An antibody Fv built against a DUF4352 domain protein from Amycolatopsis

The target is a DUF4352 domain-containing protein from Amycolatopsis, a genus of soil actinobacteria; the sequence below may be one domain of the full protein.

Target: MARQSVDTQQVTLTGTDAGGTSPTAEGDIVDTGGTVFLLVSNTGASPATVTVQSQATYYGLDVEDLAVSVPAGATRAIGPLITEPFGFPASDANYKRAFVDYTGTVADLKRSVLSLT

The binder is an antibody Fv, a heavy and a light variable domain. Residues are numbered sequentially along each chain, not in an antibody numbering scheme.

Starting design, heavy then light: VH: EVQLLESGGGVVQPGGSLRLSCAASGFLLSTKGMNWVRQAPGRGLEWVSAIDRNGGSTYYADSVKGRFTISRDNSKNTLYLQMNSLRAEDTAVYYCAKRPSVSLFDPSPTDSGYWGQGTLVTVSS VL: DIVMTQSPLSLPVTPGEPASISCRSSQSLLYSKDLPGLDWYLQKPGQSPQLLIYLASYRLSGVPDRFSGSGSGTDFTLKISRVEAEDVGVYYCMQRLQYPPTFGQGTRLEIK

A model of the two together, with the target as the first chain:
């Protein structure tokens, strides 16, 4: 079972093709940062949920994940994907990257990871 | 809806071993931090062990370190406490507990946590 | 380890009257200067402990508003504005600032 590592595309003055590709049921590994965001479109007939996992705790309490509904026919820009709380800590192989999960009909989704330059 | 059901307690001689189970329902065990807490008969609460979400770090009280092992099986949605080299002072009711959660970026509560009913471990010769 | 000290250890109360329970930590429970890592639990007779208040003052949903928590640093108080029969049990404070989390000795609240 392997998550896909999704490259971050830079938004440029000449325009960036943000059409994206479909995720899989295994989800994504994405960069974090104050200028990084996820763009998700849903061409399906049913809503989908995009979940950005939180890796943070707060005084020994769990911090809930970010769950965003993408309605049928809708597009959502999700971010900024700030390294705290979404990025893994330095002790993890995924340091400063985040896990993103998708539920619903993933074949009907397109996503891109984008950053403002 | 959230339930935690401990089992595996019993009477055991000093030096013996037991494995406690905590079956979870109403949430995915892998998504929450979990604790074991014990209470000797007629006494107060003592934290024993914790495990972070996503199969993360484990933590132990000094009194049990090296003897107890916390683990989980996400496919069975079950938390475990393997207890080895048991001593009389380990006699207690053992509770499993789900760590409470707060909202993202805001320390307001999203759930209160949960404690199971407990299972009794008696270490007696 | 952070030592948590509760007082009183036994608290008989007349129904309808207020109650106050003190909890003192051996060191400050402030991690980031704003919110203490301190919880209050109630263990009713024959039941598992239940969380009432976290971060010293945040009352959980479903906990009656007659319960309130206050304090900062090392000194904390749980107050019950009007004690009811269902409030009987043992109250514990617990710090979650650092491992190992530690509990106070408990305060047994009883109806006179």
């Amino acid at each position: 079972m392997a998550r896909q590592s999704v490259d971050t595309q830079q938004v440029t003055l000449t325009g960036t093709d943000a059409g994206g590709t479909s995720p899989t049921a295994e989800g994504d590994i994405v960069d974090t940062g104050g200028t990084v965001f996820l763009l998700v479109s849903n061409t399906g007939a049913s809503p989908a949920t995009v979940t950005v996992q939180s890796q943070a705790t707060y005084y020994g309490l769990d911090v809930e994940d970010l769950a965003v509904s993408v309605p049928a026919g809708a597009t959502r820009a999700i971010g900024p994907l700030i390294t705290e709380p979404f990025g893994f800590p330095a002790s993890d192989a995924n340091y400063k990257r985040a896990f993103v999960d998708y539920t619903g009909t993933v074949a009907d989704l397109k996503r891109s990871v984008l950053s403002l330059t | 809806e959230v339930q935690l059901l401990e089992s595996g307690g019993g009477v055991v001689q000093p030096g013996g071993s037991l494995r406690l189970s905590c079956a979870a329902s109403g949430f995915l065990l892998s998504t929450k931090g979990m604790n074991w807490v014990r209470q000797a008969p007629g006494r107060g609460l003592e934290w024993v062990s914790a495990i972070d979400r996503n199969g993360g770090s484990t933590y132990y009280a000094d009194s049990v370190k090296g003897r107890f092992t916390i683990s989980r099986d996400n496919s069975k949605n079950t938390l475990y406490l393997q207890m080895n080299s048991l001593r009389a002072e380990d006699t207690a009711v053992y509770y499993c507990a789900k760590r409470p959660s707060v909202s993202l970026f805001d320390p307001s509560p999203t759930d209160s946590g949960y404690w199971g009913q407990g299972t009794l471990v008696t270490v007696s010769s | 380890d952070i030592v948590m000290t509760q007082s009183p250890l036994s608290l008989p109360v007349t129904p309808g009257e207020p109650a106050s329970i003190s909890c003192r930590s051996s060191q400050s429970l402030l991690y980031s200067k704003d919110l203490p890592g301190l919880d209050w639990y109630l263990q009713k007779p024959g039941q598992s402990p239940q969380l009432l208040i976290y971060l010293a003052s945040y009352r959980l949903s479903g906990v009656p508003d007659r319960f309130s928590g206050s304090g900062s640093g090392t000194d904390f108080t749980l107050k019950i504005s009007r004690v009811e029969a269902e409030d009987v049990g043992v109250y514990y404070c617990m710090q979650r600032l650092q491992y190992p989390p530690t509990f106070g000795q408990g305060t047994r609240l009883e109806i006179k």

The site is formed by target residues Q53 to L66 together with P85 and F86. It has two characters. Y58, Y59, L61, V63, L66, P85 and F86 offer greasy and aromatic surface, while D62, E64 and D65 make part of it strongly acidic. In the starting design, heavy R53 formed a salt bridge with target D65, and heavy R99 formed one with target D62. Heavy V102 shared backbone hydrogen bonds with D62 and E64, and heavy L104 sat against V63, L66, P85 and F86. The light chain covered Y58, Y59 and L61. Both the structures and the binding outcomes described here were computed from predicted interfaces; nothing has been measured in a laboratory.

The first variant changed the light chain: L35→D. Light L35, in CDR-L1, lay against target Y58, and its backbone hydrogen-bonded to Y59. Predicted binding was unchanged, so the working design stayed as it was. In the model, D35 kept the backbone bond, still touched Y58 and Y59, and added a side-chain hydrogen bond to Y58. A polar partner for the new acid may be why losing the greasy side chain cost nothing visible.

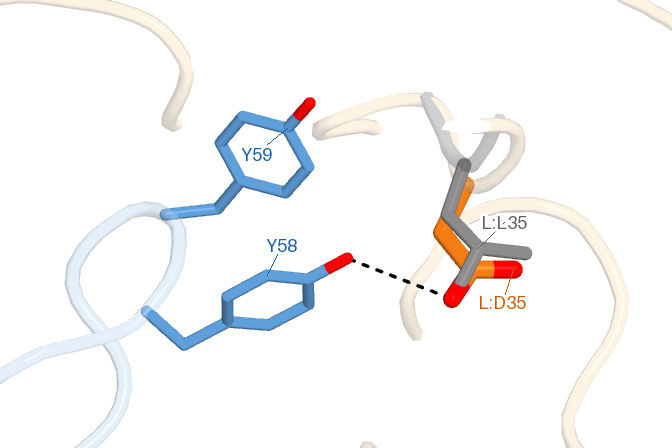
Light L35→D, with the old binder laid onto the new pose: old side chain gray, new one orange, target residues Y58 and Y59 blue. Each close-up shows one of several predicted models, with close polar atoms joined by dashes; the description keeps to bonds found in a majority of the models.

The next edit was heavy D111→K, in CDR-H3. Heavy D111 sat close to target E64, two negative charges side by side. Swapping the charge left predicted affinity about where it was, and the working design was kept. K111 made no lasting contact with the target, so the opposite charge did not turn into a modelled salt bridge. Heavy R53 picked up contacts with Q55, A56 and D62, while heavy R99 lost its contacts with G60 and L61, a mixed exchange that fits a flat result.

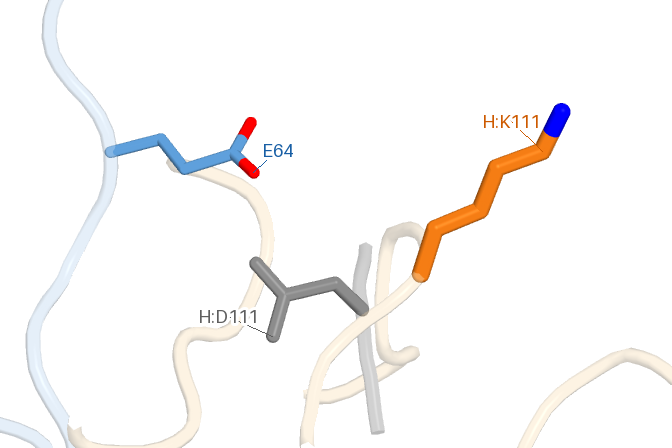
Heavy D111→K, with target residue E64.

Two edits were then made together: heavy L104→D and light S32→T. Heavy L104 was set among target V63, L66, P85 and F86, and light S32 gave a backbone hydrogen bond to Y59. This variant ranked far worse, and the working design did not change. The model no longer placed the binder reliably, so its new contacts cannot be read. A likely reason is that a charged aspartate is poorly suited to the greasy surroundings of position 104, but the two edits were not tested apart.

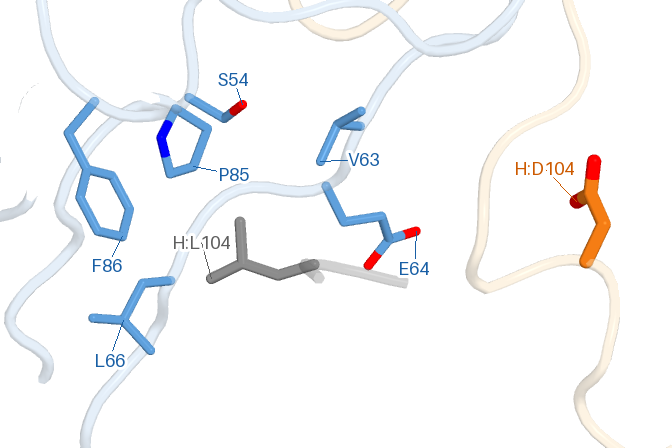
Heavy L104→D, laid onto the earlier design's pose, with target residues S54, V63, E64, L66, P85 and F86.

Another pair followed: heavy N54→Y, in CDR-H2, and light R96→Y, in CDR-L3. Heavy N54 hydrogen-bonded to target Q53. Light R96 lay against Y59 and L61 and hydrogen-bonded to the backbone of G60. Predicted binding was stronger, and both edits were carried forward. Heavy Y54 now covered Q53 and hydrogen-bonded to D65, whereas light Y96 only grazed Y59 and G60. Heavy R53 also gained a salt bridge with D62 as heavy R99 lost its own. The larger, aromatic tyrosine at heavy 54, still able to hydrogen-bond, probably suits this polar edge, though the pair cannot divide the gain between its two edits.

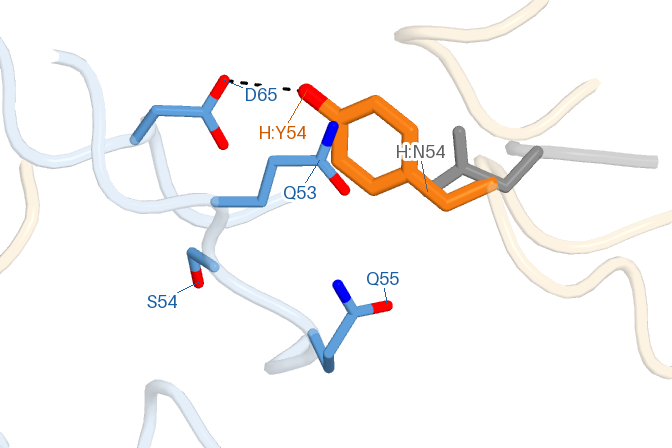
Heavy N54→Y, with target residues Q53, S54, Q55 and D65.

The following variant combined heavy Y54→L with light L55→D. Heavy Y54 had the contacts just described, with Q53 and D65; light L55, in CDR-L2, lay against target Y58, Y59 and L61. The combination is predicted to diminish binding severely, and it was dropped. Again the model gave no dependable placement of the binder. Leucine cannot hydrogen-bond through its side chain, and aspartate puts a charge where a greasy side chain had met greasy and aromatic ones. Either change could have hurt, and this variant does not say which did.

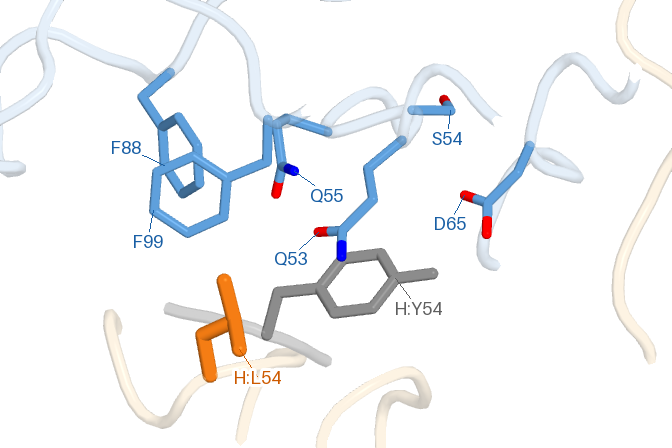
Heavy Y54→L, with target residues Q53, S54, Q55, D65, F88 and F99.

Heavy D52→R and heavy P107→Y came next. Heavy D52, in CDR-H2, had no steady contact with the target, while heavy P107, in CDR-H3, rested on target Y58. Predicted affinity increased, and both edits joined the working design. R52 now hydrogen-bonded to the backbone of Q55, and Y107 reached V63 as well as Y58. Removing a negative charge near an acidic site and keeping an apolar surface against Y58 may both have helped, but the contributions were not separated. Heavy R53 gave up its salt bridge with D62 in this model.

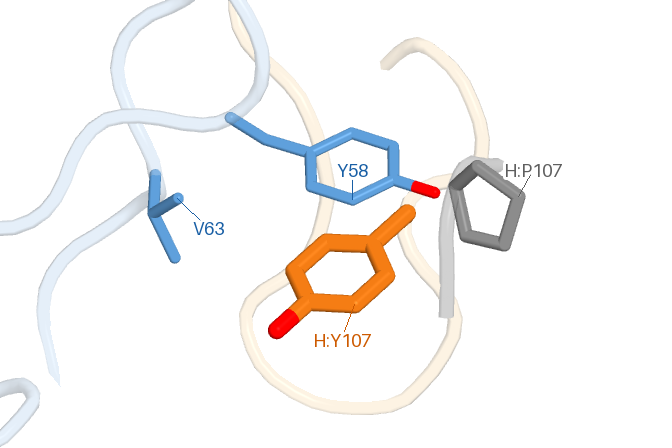
Heavy P107→Y, with target residues Y58 and V63.

At heavy G33, in CDR-H1, the edit was G33→S. The glycine touched the target only through a backbone hydrogen bond to D62. The variant ranked about level with the working design, which was retained. S33 kept the backbone bond and added one from its side chain to the same aspartate; heavy R53 also gained contacts with S54 and A56. More hydrogen bonds did not mean a better ranking here, perhaps because D62 was already engaged by the backbone.

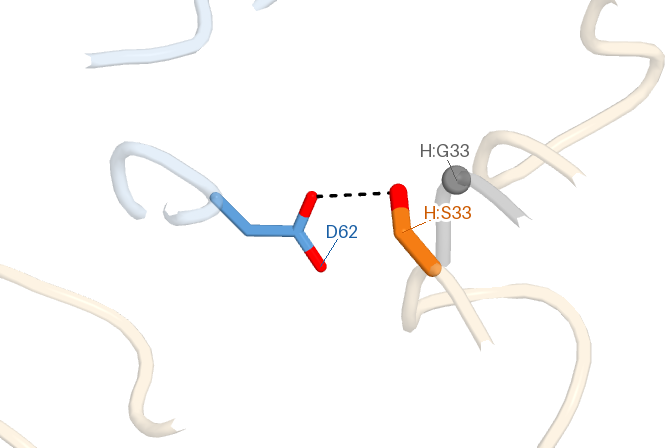
Heavy G33→S, with target residue D62.

Then heavy R52→H was paired with heavy Y107→I. Heavy R52 hydrogen-bonded to the backbone of Q55, and heavy Y107 lay against Y58 and V63. Predicted binding was unchanged and neither edit was kept. H52 made only slight contact with Q55 and T57, and I107 held on to Y58 but not V63. Histidine, like arginine, avoids a negative charge at 52, and isoleucine is still greasy at 107, which may explain the tolerance. As a pair, they suggest that neither exact side chain is essential.

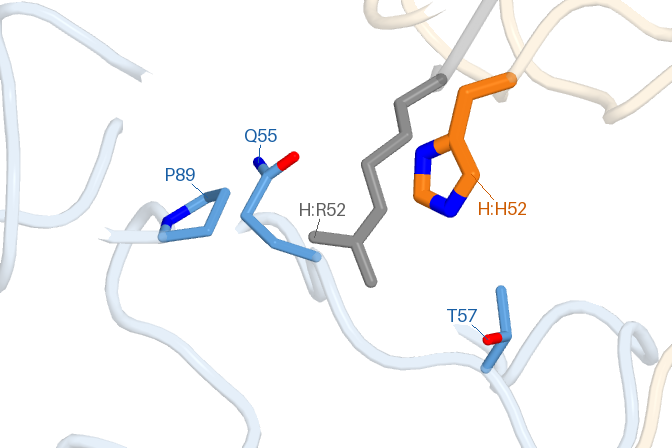
Heavy R52→H, with target residues Q55, T57 and P89.

A single light-chain edit, L30→M in CDR-L1, was tried next. Light L30 made only marginal contact with target Y59. The variant is predicted to bind about as well as the working design, which stood. M30 touched Y59 just as lightly. The two side chains are both apolar and similar in size, so a flat result at the rim of the contact is unsurprising.

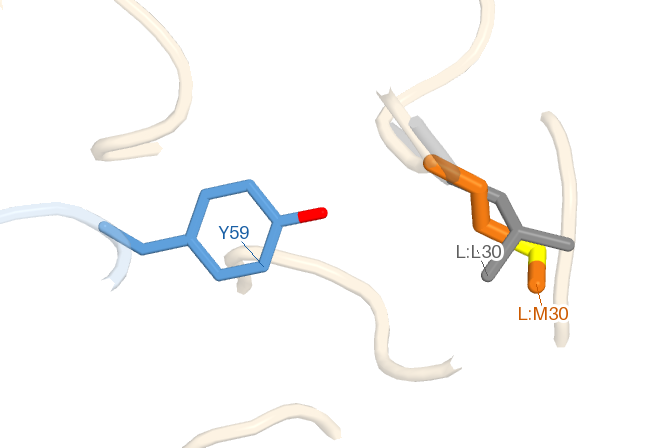
Light L30→M, with the old binder laid onto the new pose and target residue Y59.

Heavy Y54→F was made on its own. Heavy Y54 lay against target Q53 and D65 and hydrogen-bonded to D65. Predicted binding was reduced, and the tyrosine was kept. F54 still covered Q53 but lost both contacts with D65. Since phenylalanine differs from tyrosine only by lacking the hydroxyl group, this variant points to that group, and probably to its bond with D65, as worth having.

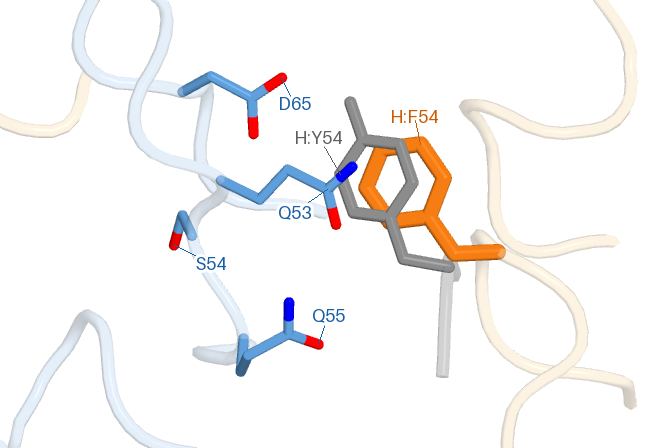
Heavy Y54→F, with target residues Q53, S54, Q55 and D65.

In CDR-H3, heavy V102→R was tested. Heavy V102 lay against L61 and V63 and shared backbone hydrogen bonds with D62 and E64. Predicted affinity was essentially the same, and valine stayed. R102 preserved both backbone bonds and touched Y58 and L61 instead of L61 and V63. The surviving backbone bonds may be why such a different side chain was tolerated.

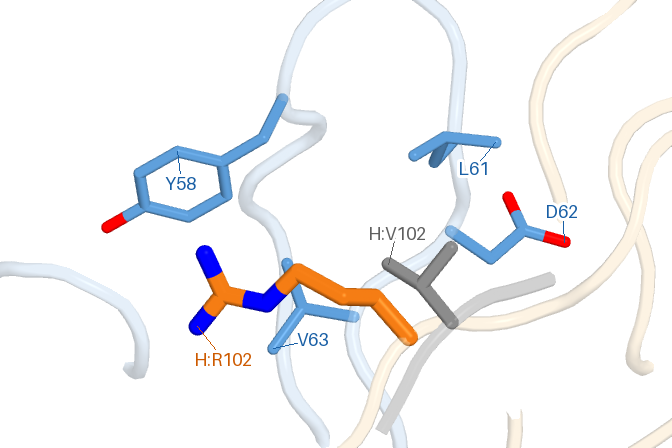
Heavy V102→R, with target residues Y58, L61, D62 and V63.

Heavy F105→Y and heavy T110→V were introduced together. Heavy F105 brushed target L66, while heavy T110 both touched and hydrogen-bonded to E64. The variant ranked on a par with the working design, so neither edit was adopted. Y105 grazed E64 and L66; V110 still touched E64 but, having no polar group on its side chain, lost the hydrogen bond. A salt bridge from heavy K32 to E64 disappeared too, but so did the close approach of heavy D111 to that same acid, and these changes may have offset one another.

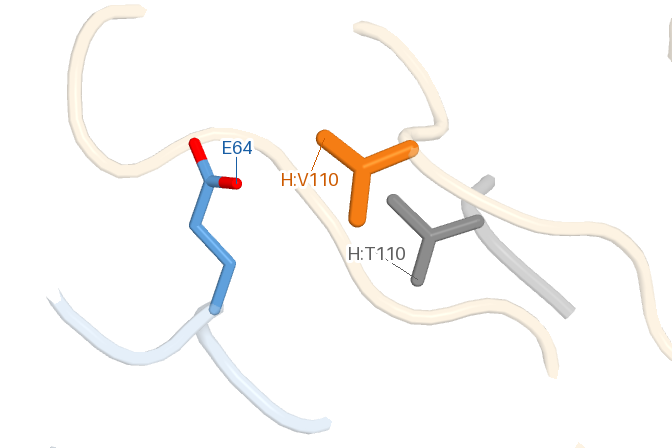
Heavy T110→V, with target residue E64.

Light Y96→H revisited CDR-L3. Light Y96 lay against target Y59 and G60. This variant is predicted to boost binding by a large margin, and H96 was carried forward. Oddly, H96 itself only skimmed Y59 and G60. Elsewhere, heavy R53 regained its salt bridge with D62 and its hydrogen bond to the backbone of A56, while light L35, light L55 and heavy R99 each lost a contact. The contacts do not readily account for so large a gain.

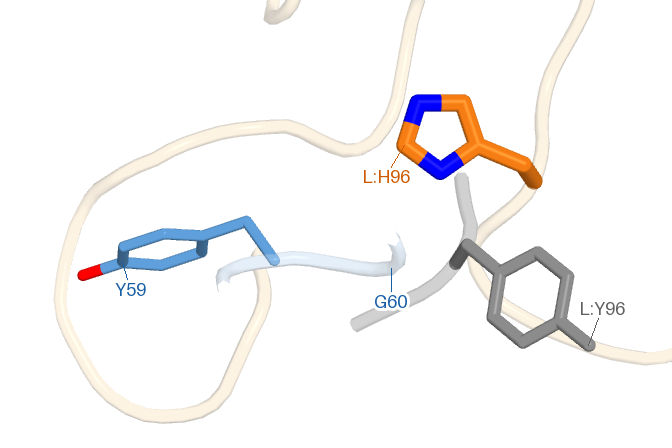
Light Y96→H, with target residues Y59 and G60.

Heavy P109→E was combined with light P101→R. Neither proline had a steady contact with the target. The variant ranked worse, and both prolines stayed. Neither new side chain reached the target either, and heavy R53 even gained a hydrogen bond to S54. The contacts give no explanation for the loss.

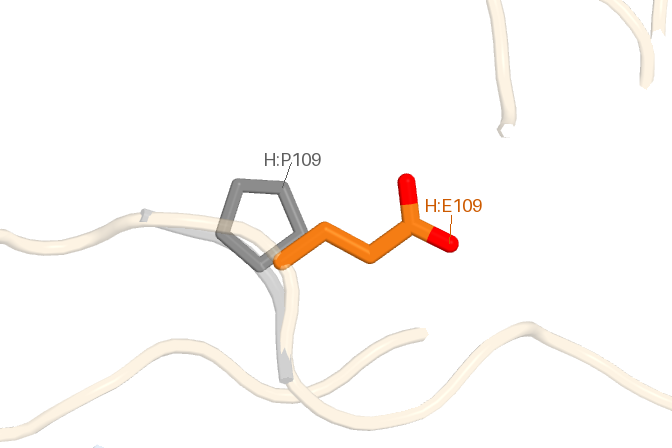
Heavy P109→E, where no target residue is close enough to be drawn.

The best design overall was therefore the one carrying light H96, along with heavy R52, Y54 and Y107. It is predicted to bind far better than the starting design, and its modelled interface is confident.

Final design, heavy then light: VH: EVQLLESGGGVVQPGGSLRLSCAASGFLLSTKGMNWVRQAPGRGLEWVSAIRRYGGSTYYADSVKGRFTISRDNSKNTLYLQMNSLRAEDTAVYYCAKRPSVSLFDYSPTDSGYWGQGTLVTVSS VL: DIVMTQSPLSLPVTPGEPASISCRSSQSLLYSKDLPGLDWYLQKPGQSPQLLIYLASYRLSGVPDRFSGSGSGTDFTLKISRVEAEDVGVYYCMQHLQYPPTFGQGTRLEIK

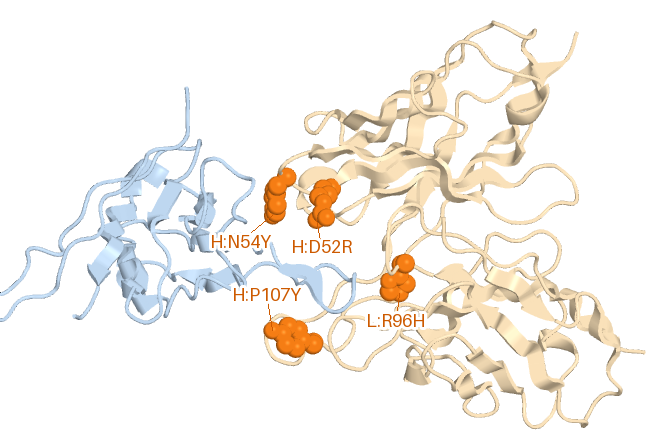
The whole final complex, target pale blue and binder pale orange, with the side chains that differ from the start as orange spheres.

What the predictions favor for this target is a basic and hydrogen-bonding heavy chain over the acidic loop, beside greasy contacts. Heavy R53 is the main charged anchor in the final model, pairing with D62 and D65, though it was never edited. Heavy 54 favors tyrosine: phenylalanine alone ranked worse, and leucine did far worse alongside a second edit. Heavy 104 appears to want a greasy side chain among V63, L66, P85 and F86, and light 55 one near Y59, but the aspartates tried there each came with another edit. Heavy 107 accepts tyrosine or isoleucine against Y58, and heavy 52 accepts arginine or histidine. Heavy 102 seems to matter more for its backbone bonds to D62 and E64 than for its side chain. At light 96, histidine is strongly favored over tyrosine, for reasons the contacts leave open. The main thing to avoid is a buried acid in a greasy patch, with the caution that light 35 tolerated one where it could hydrogen-bond to Y58. Nor should every charge near E64 be expected to count, since reversing heavy D111 changed nothing. Finally, the paired edits at heavy 109 and light 101 are a reminder that positions away from the target can still lower the predicted ranking.